# Substitutions in a minibinder against a MarR-type protein

The starting design was an 84-residue, three-helix minibinder, modelled against an HTH marR-type domain-containing protein from Actinomycetes. All structures and binding outcomes described here were computed, and none was measured.

Target sequence: MTAEGPEAGQGGDGEHDLLAMLPRLTQLSGAVNRGRVTERAMEAAGVSVDRPAMSVLVALHVAGTPLRVGEIAARMQVVGPHVTRQINELARRGLVRRVTDPDDQRARLIEPTAEGAAATDRYMRTVLGWFSDALAAWSPQDRETFGRLLARFVDDLTAHLNSFDDDRAG

Starting design: DDELVKFFAKFMVEVDKIANQYREKKRRNRRGGGDSDDIKKFLLKLIREMIKFVRDVKKNIDDPSLVSFAEAAGFFFILIAIAQ

The predicted pose of the binder on its target:
């Protein structure tokens, strides 16, 4: 991975220069990849499925209503056979089930079981908890300041990038 | 707290969708598919989803510390998506 990033902004005083941060961001990206963060979160939550299966489970949880395989595939932007494989794995583990559409008895819908919903909730809370733990030593003021400045950075960068692109999605 | 988890889950789904679209485009070995325009569009989509997520949190959750946490968590999850 190349460490060559965008031009640094102003503020080259001291040790906190944005250009000096590029190697640290590269190291962070590598640590995230090597750490297999999502796999470890699933393990900590007691969910023994692979990442594609977990993604299907989260999509079903978010939908809040039983979905056909094709609807899941569309929401995830993957092909139907991929989804079918993941549903079969999840069903084998008792995390989803197939149900009949009350309006069309020939249609098969997929929904999480109670255990599947609970596993998804544990997974999501585990991921959020690890981020909270990483910042546990920060003062409330530093945490709030970081969030505020990050939001401003994202807003300003987005506005700048949109000036190059007429496509303004809402 | 339960509202934060709900909004984060929605955000995770949209990020995964964007990542799948980008991976499929790269896999097809398209002309210019690996150029800076494709990466820029991918990053913009991720940023827009983060903005939506933070907006949902701000609209529905009154706790400023949870809003700040959501902003940081959103950024962290985007880094995870890029690293994959």
């Amino acid at each position: 991975m190349t460490a060559e990033g965008p031009e640094a902004g102003q503020g080259g005083d001291g040790e906190h220069d944005l250009l000096a941060m590029l190697p640290r961001l590269t190291q962070l990206s590598g640590a995230v990849n090597r750490g297999r963060v999502t796999e470890r979160a699933m393990e900590a939550a007691g969910v023994s499925v692979d990442r594609p299966a977990m993604s299907v489970l989260v999509a079903l949880h978010v939908a809040g209503t039983p979905l056909r395989v094709g609807e899941i595939a569309a929401r995830m932007q993957v092909v139907g056979p991929h989804v079918t494989r993941q549903i079969n794995e999840l069903a084998r583990r008792g995390l989803v089930r197939r149900v009949t559409d009350p309006d069309d008895q020939r249609a098969r819908l997929i929904e999480p079981t109670a255990e599947g919903a609970a596993a998804t909730d544990r997974y999501m809370r585990t991921v959020l908890g690890w981020f909270s733990d990483a910042l546990a030593a920060w003062s409330p003021q530093d945490r709030e300041t970081f969030g505020r400045l990050l939001a401003r950075f994202v807003d300003d960068l987005t506005a700048h990038l949109n000036s190059f692109d007429d496509d303004r999605a809402g | 707290d339960d509202e934060l988890v709900k909004f984060f889950a929605k955000f995770m789904v949209e990020v995964d969708k964007i990542a799948n679209q980008y991976r499929e485009k790269k896999r097809r070995n398209r002309r210019g598919g690996g150029d800076s325009d494709d990466i820029k569009k991918f990053l913009l989509k991720l940023i827009r989803e983060m903005i939506k997520f933070v907006r949902d949190v701000k609209k529905n959750i009154d706790d400023p510390s949870l809003v700040s946490f959501a902003e940081a968590a959103g950024f962290f999850f985007i880094l995870i998506a890029i690293a994959q």

Binder helix 1 lay across target residues S55 to V62, M76 to V78 and Y123 to L128. Helix 2 followed the target helix from V154 to N162, while helix 3 covered a largely hydrophobic surface including target L28, V32, F131 and L150. Each candidate was made from, and compared with, the best design up to that point, termed the parent sequence. All substitutions were in the binder.

## 1. Q21T

The Q21T candidate was compared with the parent sequence, and its predicted binding was judged equivalent. In helix 1, Q21 had hydrogen-bonded to and rested against target Q77, which the shorter threonine only grazed. That bond apparently contributed little, and the parent was retained.

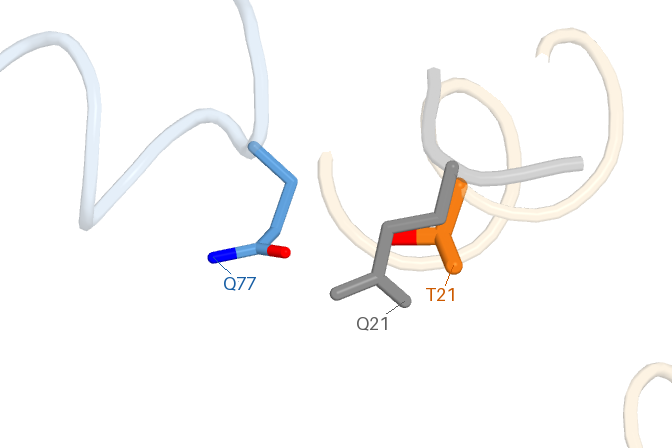
Q21T beside target Q77, with the old side chain in gray, the new one in orange and target residues in blue. Here and below, any dashes link polar atoms that lie close in one sampled model; the text follows the consensus of the predictions, so the two can differ.

## 2. E71A

The model indicated that E71A strengthened the interface. The helix 3 glutamate had lain against target G147 and A151 without a salt bridge, whereas alanine contacted L150 and A151. Removing an unpaired charge from this nonpolar patch probably lowered the cost of excluding water. E71A was carried forward.

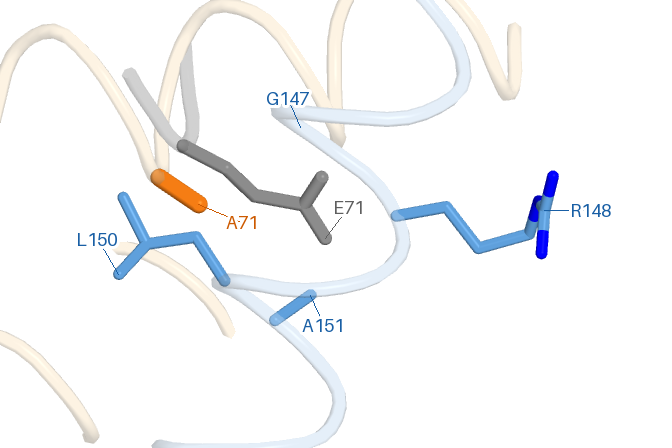
E71A with target G147, R148, L150 and A151.

## 3. I47L and I51Q

Together, I47L and I51Q seemed to help predicted binding. In helix 2, I47 had scarcely reached target L157, but leucine nestled against V154, L157 and T158. Q51 exchanged the isoleucine's contact with target V154 for a hydrogen bond to D155, while staying against T158. Fuller packing and a polar partner for the aspartate were both plausible contributors, though neither was isolated. Both substitutions were carried forward.

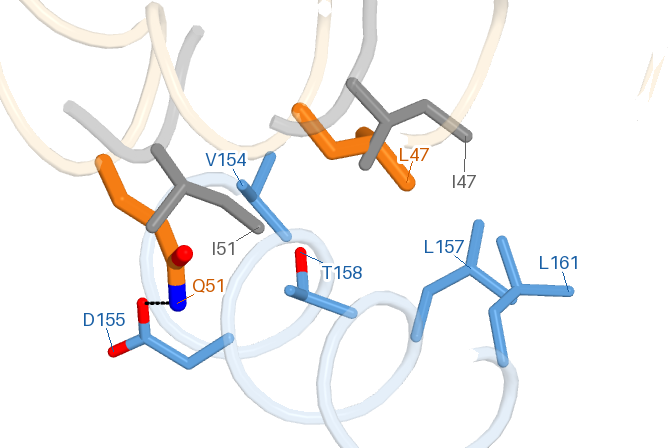
I47L and I51Q with target V154, D155, L157, T158 and L161.

## 4. V5I and L44S

With V5I and L44S, the binder was predicted to bind about as well as before. I5 in helix 1 kept the valine's contacts with target M124 and R125. In helix 2, serine gave up the leucine's packing on target T158 and L161, only brushing L161 and N162. That packing may have been dispensable, or its loss offset by the larger I5. Neither substitution was kept.

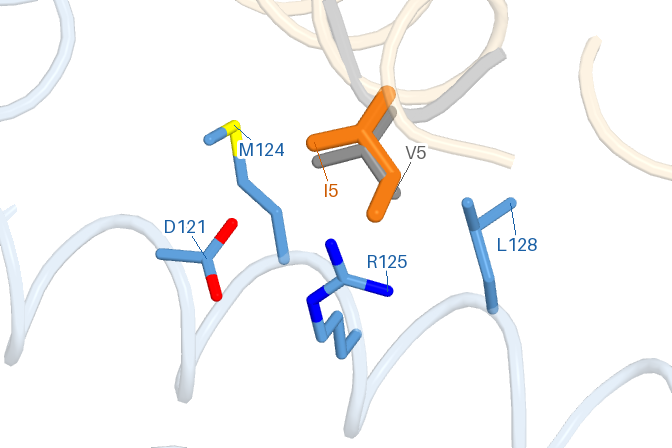
V5I with target D121, M124, R125 and L128.

## 5. D37N

When D37N was introduced, predicted affinity held. Neither aspartate nor asparagine at this helix 2 position made a persistent contact with the target, consistent with the charge mattering little. The parent sequence was unchanged.

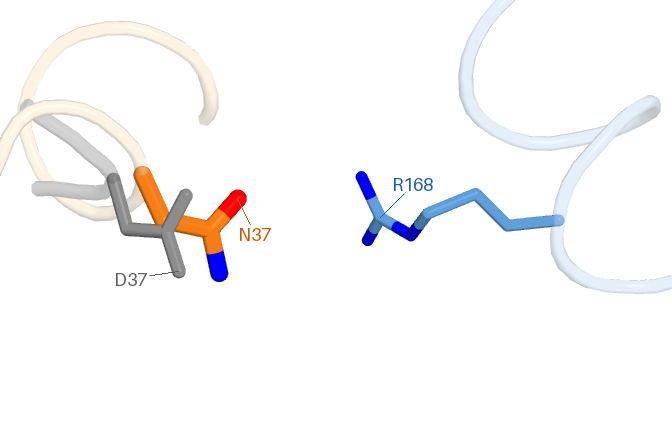
D37N with target R168.

## 6. A81L

The modelled affinity of the A81L candidate probably stayed level with that of the parent. Like the alanine, the larger leucine in helix 3 found no lasting partner on the target, so its added hydrophobic surface apparently went unused. It was not adopted.

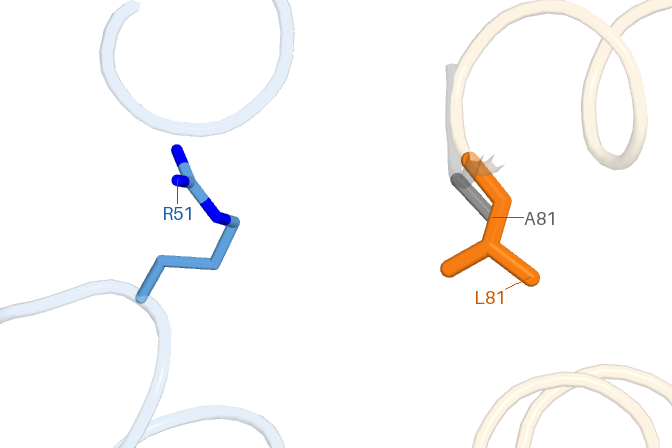
A81L with target R51.

## 7. M12L and I80E

The candidate carrying M12L and I80E was assessed against the parent, and its predicted binding was judged better. In helix 1, L12 kept the methionine's contact with target M124 but lost Y123. In helix 3, position 80 traded packing on target V32 and V37 for a salt bridge with R51.

Contacts also shifted elsewhere: binder L4 met target L128, P64 met E144, and S65 hydrogen-bonded to R143, while binder S68 left E144 and F69 left L128. The gain could therefore not be assigned to the salt bridge, or to either substitution alone. Both were carried forward.

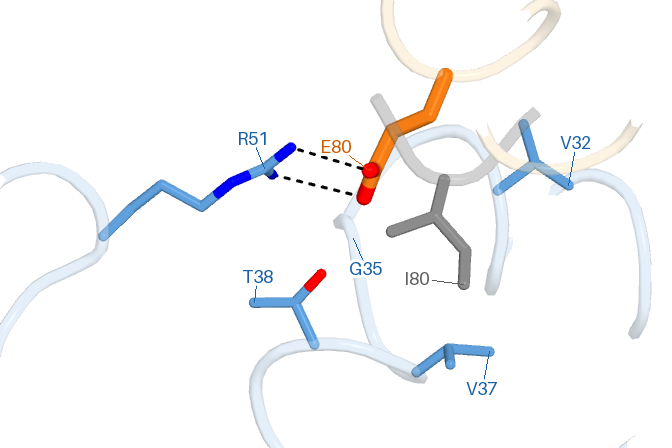
I80E with target V32, G35, V37, T38 and R51.

## 8. N20E

According to the model, N20E weakened the interface. N20 in helix 1 had hydrogen-bonded to the backbone of target M76 and lain against Q77 and V78; glutamate kept only the Q77 contact. An asparagine amide can donate a hydrogen bond to a backbone carbonyl and a charged carboxylate cannot, which may explain the loss. N20 was retained.

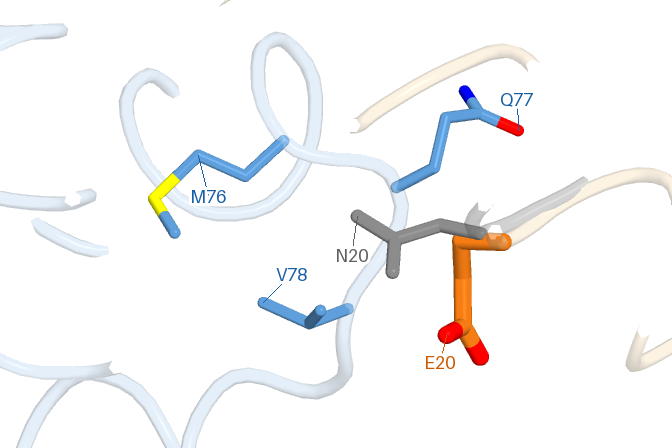
N20E with target M76, Q77 and V78.

## 9. S68R

S68R appeared to hurt predicted binding severely. The helix 3 serine had sat against target R143 and hydrogen-bonded to the backbone of R143 and G147. Arginine lost these bonds and lay on E144 and G147 instead. Nearby, binder P64 lost target E144 and S65 lost its bond to R143, while F69 moved from L135 toward L128 and F131. A long, charged side chain probably could not fit where the two proteins approached so closely. The candidate was discarded.

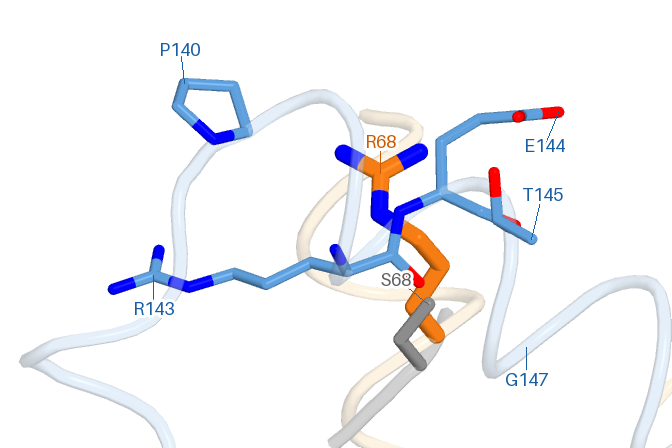
S68R with target P140, R143, E144, T145 and G147.

## 10. D1G, A72S and F75Y

With D1G, A72S and F75Y combined, the binder ended up with weaker predicted binding. Glycine removed the N-terminal salt bridge to target R125. In helix 3, A72 had lightly touched target F131, F146 and L150, and serine settled against F131. Y75 kept the phenylalanine's contact with target L150 but lost F153. The lost charge pair or the hydroxyl groups added to a hydrophobic surface could each have been responsible. None of these substitutions was kept.

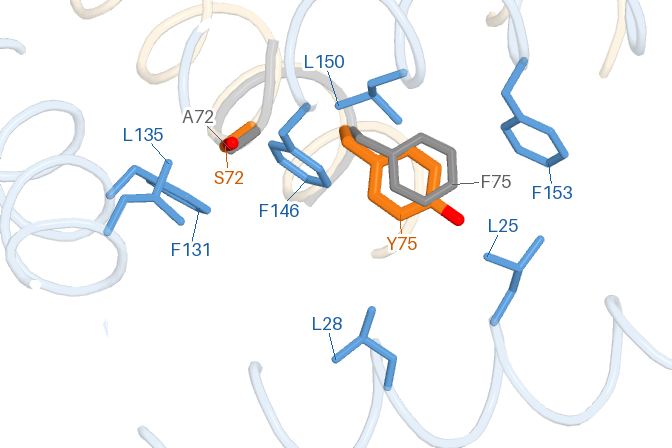
A72S and F75Y with target L25, L28, F131, L135, F146, L150 and F153.

## 11. S65D

Introducing S65D left the computed affinity steady. The helix 3 serine had hydrogen-bonded to target R143, and aspartate formed a salt bridge with the same residue and packed against it. One polar interaction seemingly replaced another of similar value, and S65 stayed.

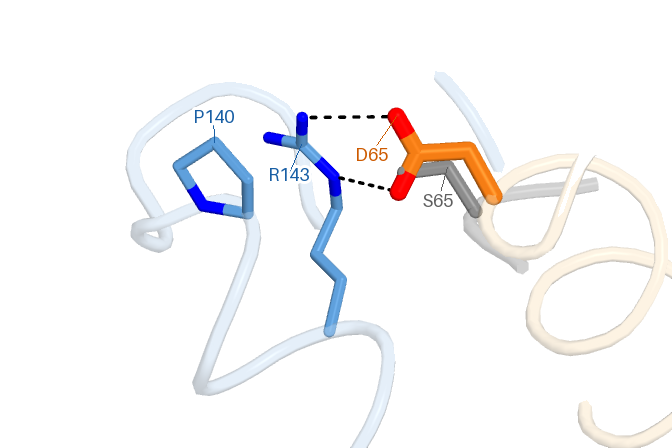
S65D with target P140 and R143.

## 12. Q21K

The Q21K candidate's predicted affinity probably remained on a par with the parent's. In this parent, Q21 rested on target Q77 without a hydrogen bond, and lysine did the same. As with threonine, the position appeared tolerant. The substitution was not adopted.

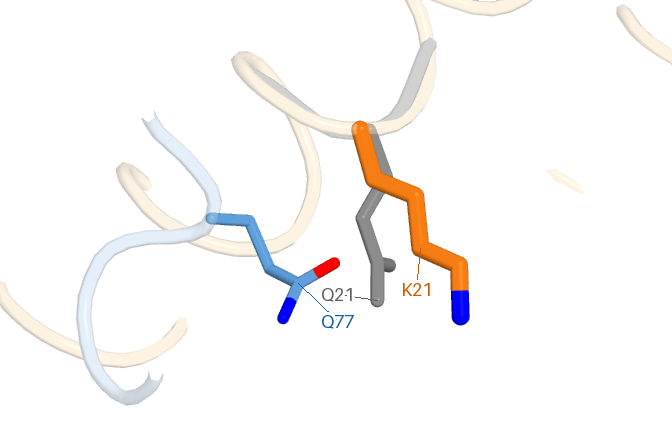
Q21K beside target Q77.

## 13. K40R and M50T

The K40R and M50T candidate was compared with the parent, and its predicted binding was judged worse. In helix 2, K40 had contacted target L161. Arginine added a hydrogen bond to that residue's backbone, packing on F164 and a salt bridge with D165, but approached the like-charged R168. T50 kept the methionine's contact with target V154. Elsewhere, binder L12 lost target M124 and S65 lost its bond to R143. Charge repulsion or the smaller, β-branched threonine may have been costly, but the contacts did not settle the cause. Both substitutions were dropped.

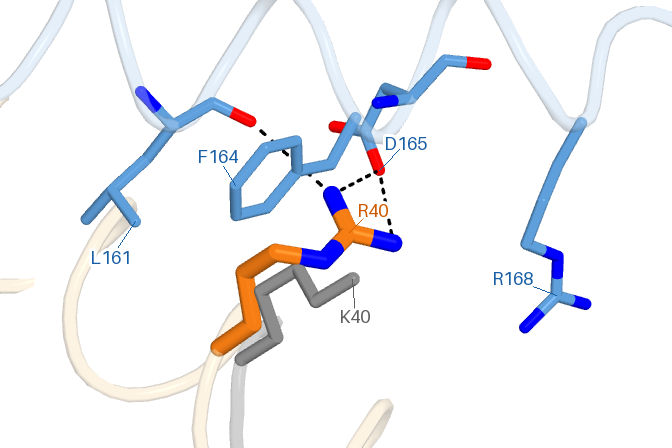
K40R with target L161, F164, D165 and R168.

## 14. E80N

The model suggested that E80N left the strength of the interface intact. Asparagine gave up the salt bridge with target R51 and lay against V32, while binder F76 gained a contact with target L28. The salt bridge thus seemed replaceable, which cautioned against crediting it for the gain in candidate 7. E80 remained in the parent.

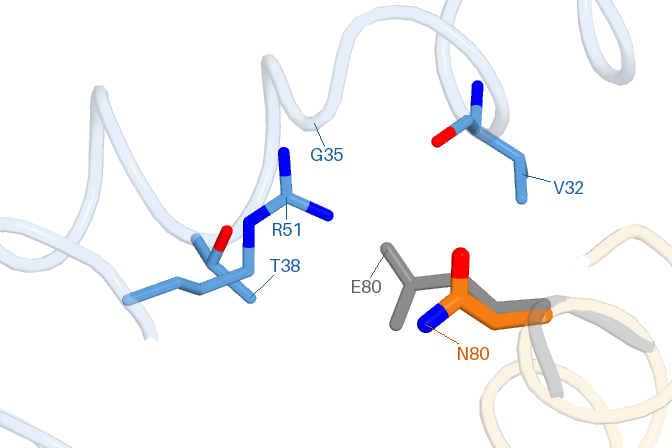
E80N with target V32, G35, T38 and R51.

## 15. S68A, F69T and F76Y

The combination of S68A, F69T and F76Y seemed to improve predicted binding. All three lay in helix 3. A68 stayed against target R143 without the serine's backbone hydrogen bonds. Position 69 shifted from target S132, L135 and R143 to L128, F131 and S132. Y76 kept the phenylalanine's contacts with target V32 and F131 but lost V37. Binder A72 also gained packing on F131, and M50 on L150.

Smaller side chains at 68 and 69 may have let the helix seat better, although no substitution was tested alone. The acceptance of alanine suggested that S68R had suffered more from bulk or charge than from lost hydrogen bonds. All three substitutions were carried forward.

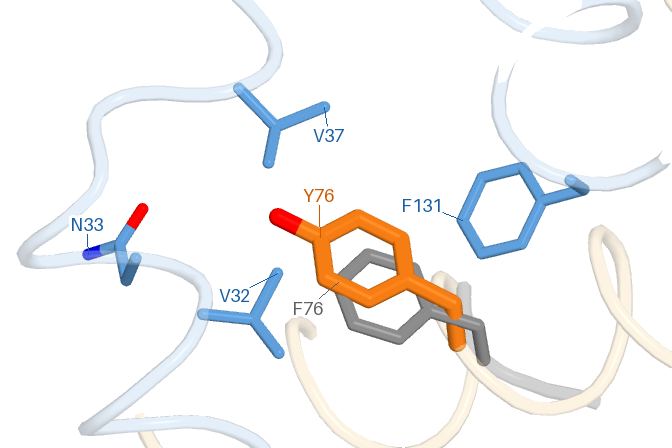
F76Y with target V32, N33, V37 and F131.

## 16. Q21K and R48E

With Q21K and R48E, modelled binding ended up much as before. Q21 had regained its hydrogen bond to target Q77 in this parent, and lysine made only glancing contact. In helix 2, glutamate lost the arginine's hydrogen bond to target N162 and merely skimmed T158 and N162. Neither bond appeared essential, and the parent was retained.

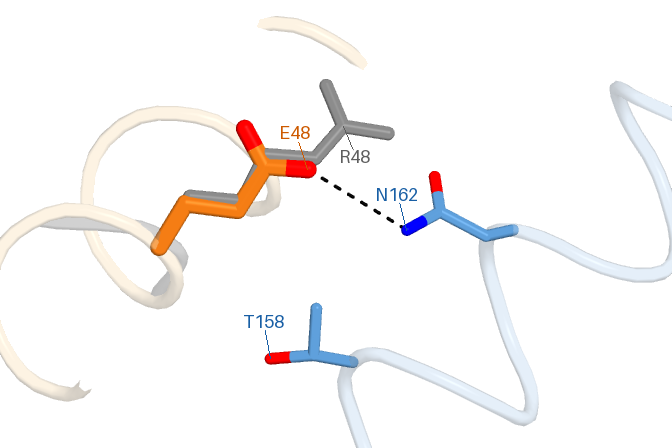
R48E with target T158 and N162.

## 17. K10E and K40R

When K10E and K40R were introduced, predicted affinity was maintained. E10 in helix 1 lay against target V62 as lysine had, presumably through its aliphatic portion. K40 had no stable contact in this parent, whereas arginine reached target L161 and F164 and paired with D165, again near R168. This neutral result pointed toward M50T as the liability in candidate 13, though the parents and accompanying substitutions differed. Neither substitution was kept.

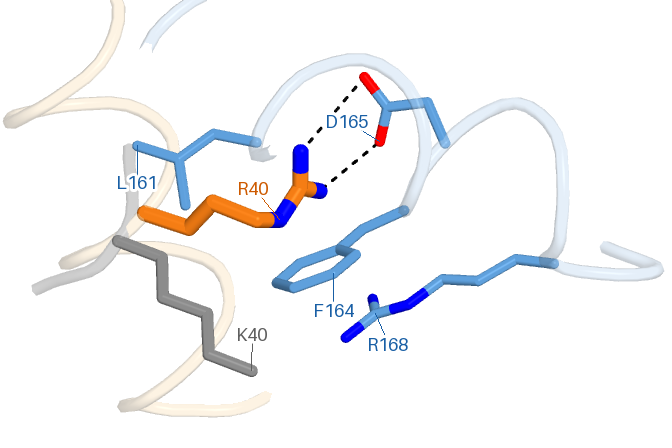
K40R with target L161, F164, D165 and R168.

## 18. M50Y and R55H

The expected affinity of the M50Y and R55H candidate probably matched that of the parent. In helix 2, tyrosine preserved the methionine's packing on target L150 and V154, and binder F75 gained a contact with V154. Histidine lost the arginine's salt bridge to target D155 and found no other partner. Either both changes were minor or they offset each other. The parent sequence stood.

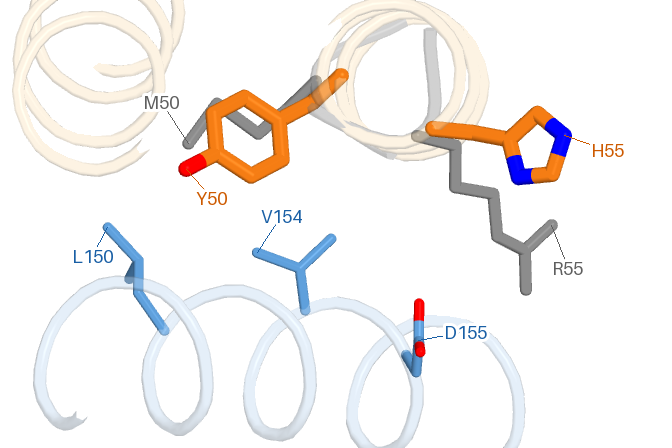
M50Y and R55H with target L150, V154 and D155.

## The final design

Candidate 15 was the best design overall, carrying M12L, I47L, I51Q, S68A, F69T, E71A, F76Y and I80E. It was predicted to bind far better than the starting design, and its interface was modelled with confidence.

Final design: DDELVKFFAKFLVEVDKIANQYREKKRRNRRGGGDSDDIKKFLLKLLREMQKFVRDVKKNIDDPSLVATAAAAGFYFILEAIAQ

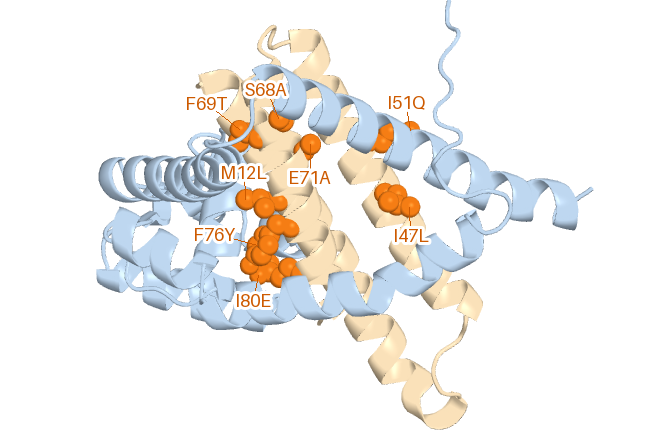
The final complex, with the target in pale blue, the binder in pale orange and side chains that differ from the start as orange spheres.

## What the target wants from a binder

The predictions favored a mainly hydrophobic interface across all three binder helices. V5, F8, A9 and V13 covered target M124 to L128 and V58 to V62, and L47 and a sizeable side chain at 50 covered L150 to L157. On helix 3, A72, F75, Y76 and L79 met target L25, V32, F131 and L150. Small, uncharged residues were favored where this helix ran close to the target: alanine at 71 and, as part of a combination, alanine at 68 and threonine at 69.

Among polar contacts, the best supported was the bond from binder N20 to the target M76 backbone. Q51 against target D155 and E80 against R51 belonged to favored combinations, although asparagine served about as well at 80. Positions 21, 37, 65 and 81 tolerated the substitutions tried, and extra salt bridges did not reliably help.

The predictions argued most strongly against arginine at 68, and also against glutamate at 20 or 71. With less certainty, they disfavored threonine at 50, and adding hydroxyl groups at 72 and 75 while removing the acid at position 1.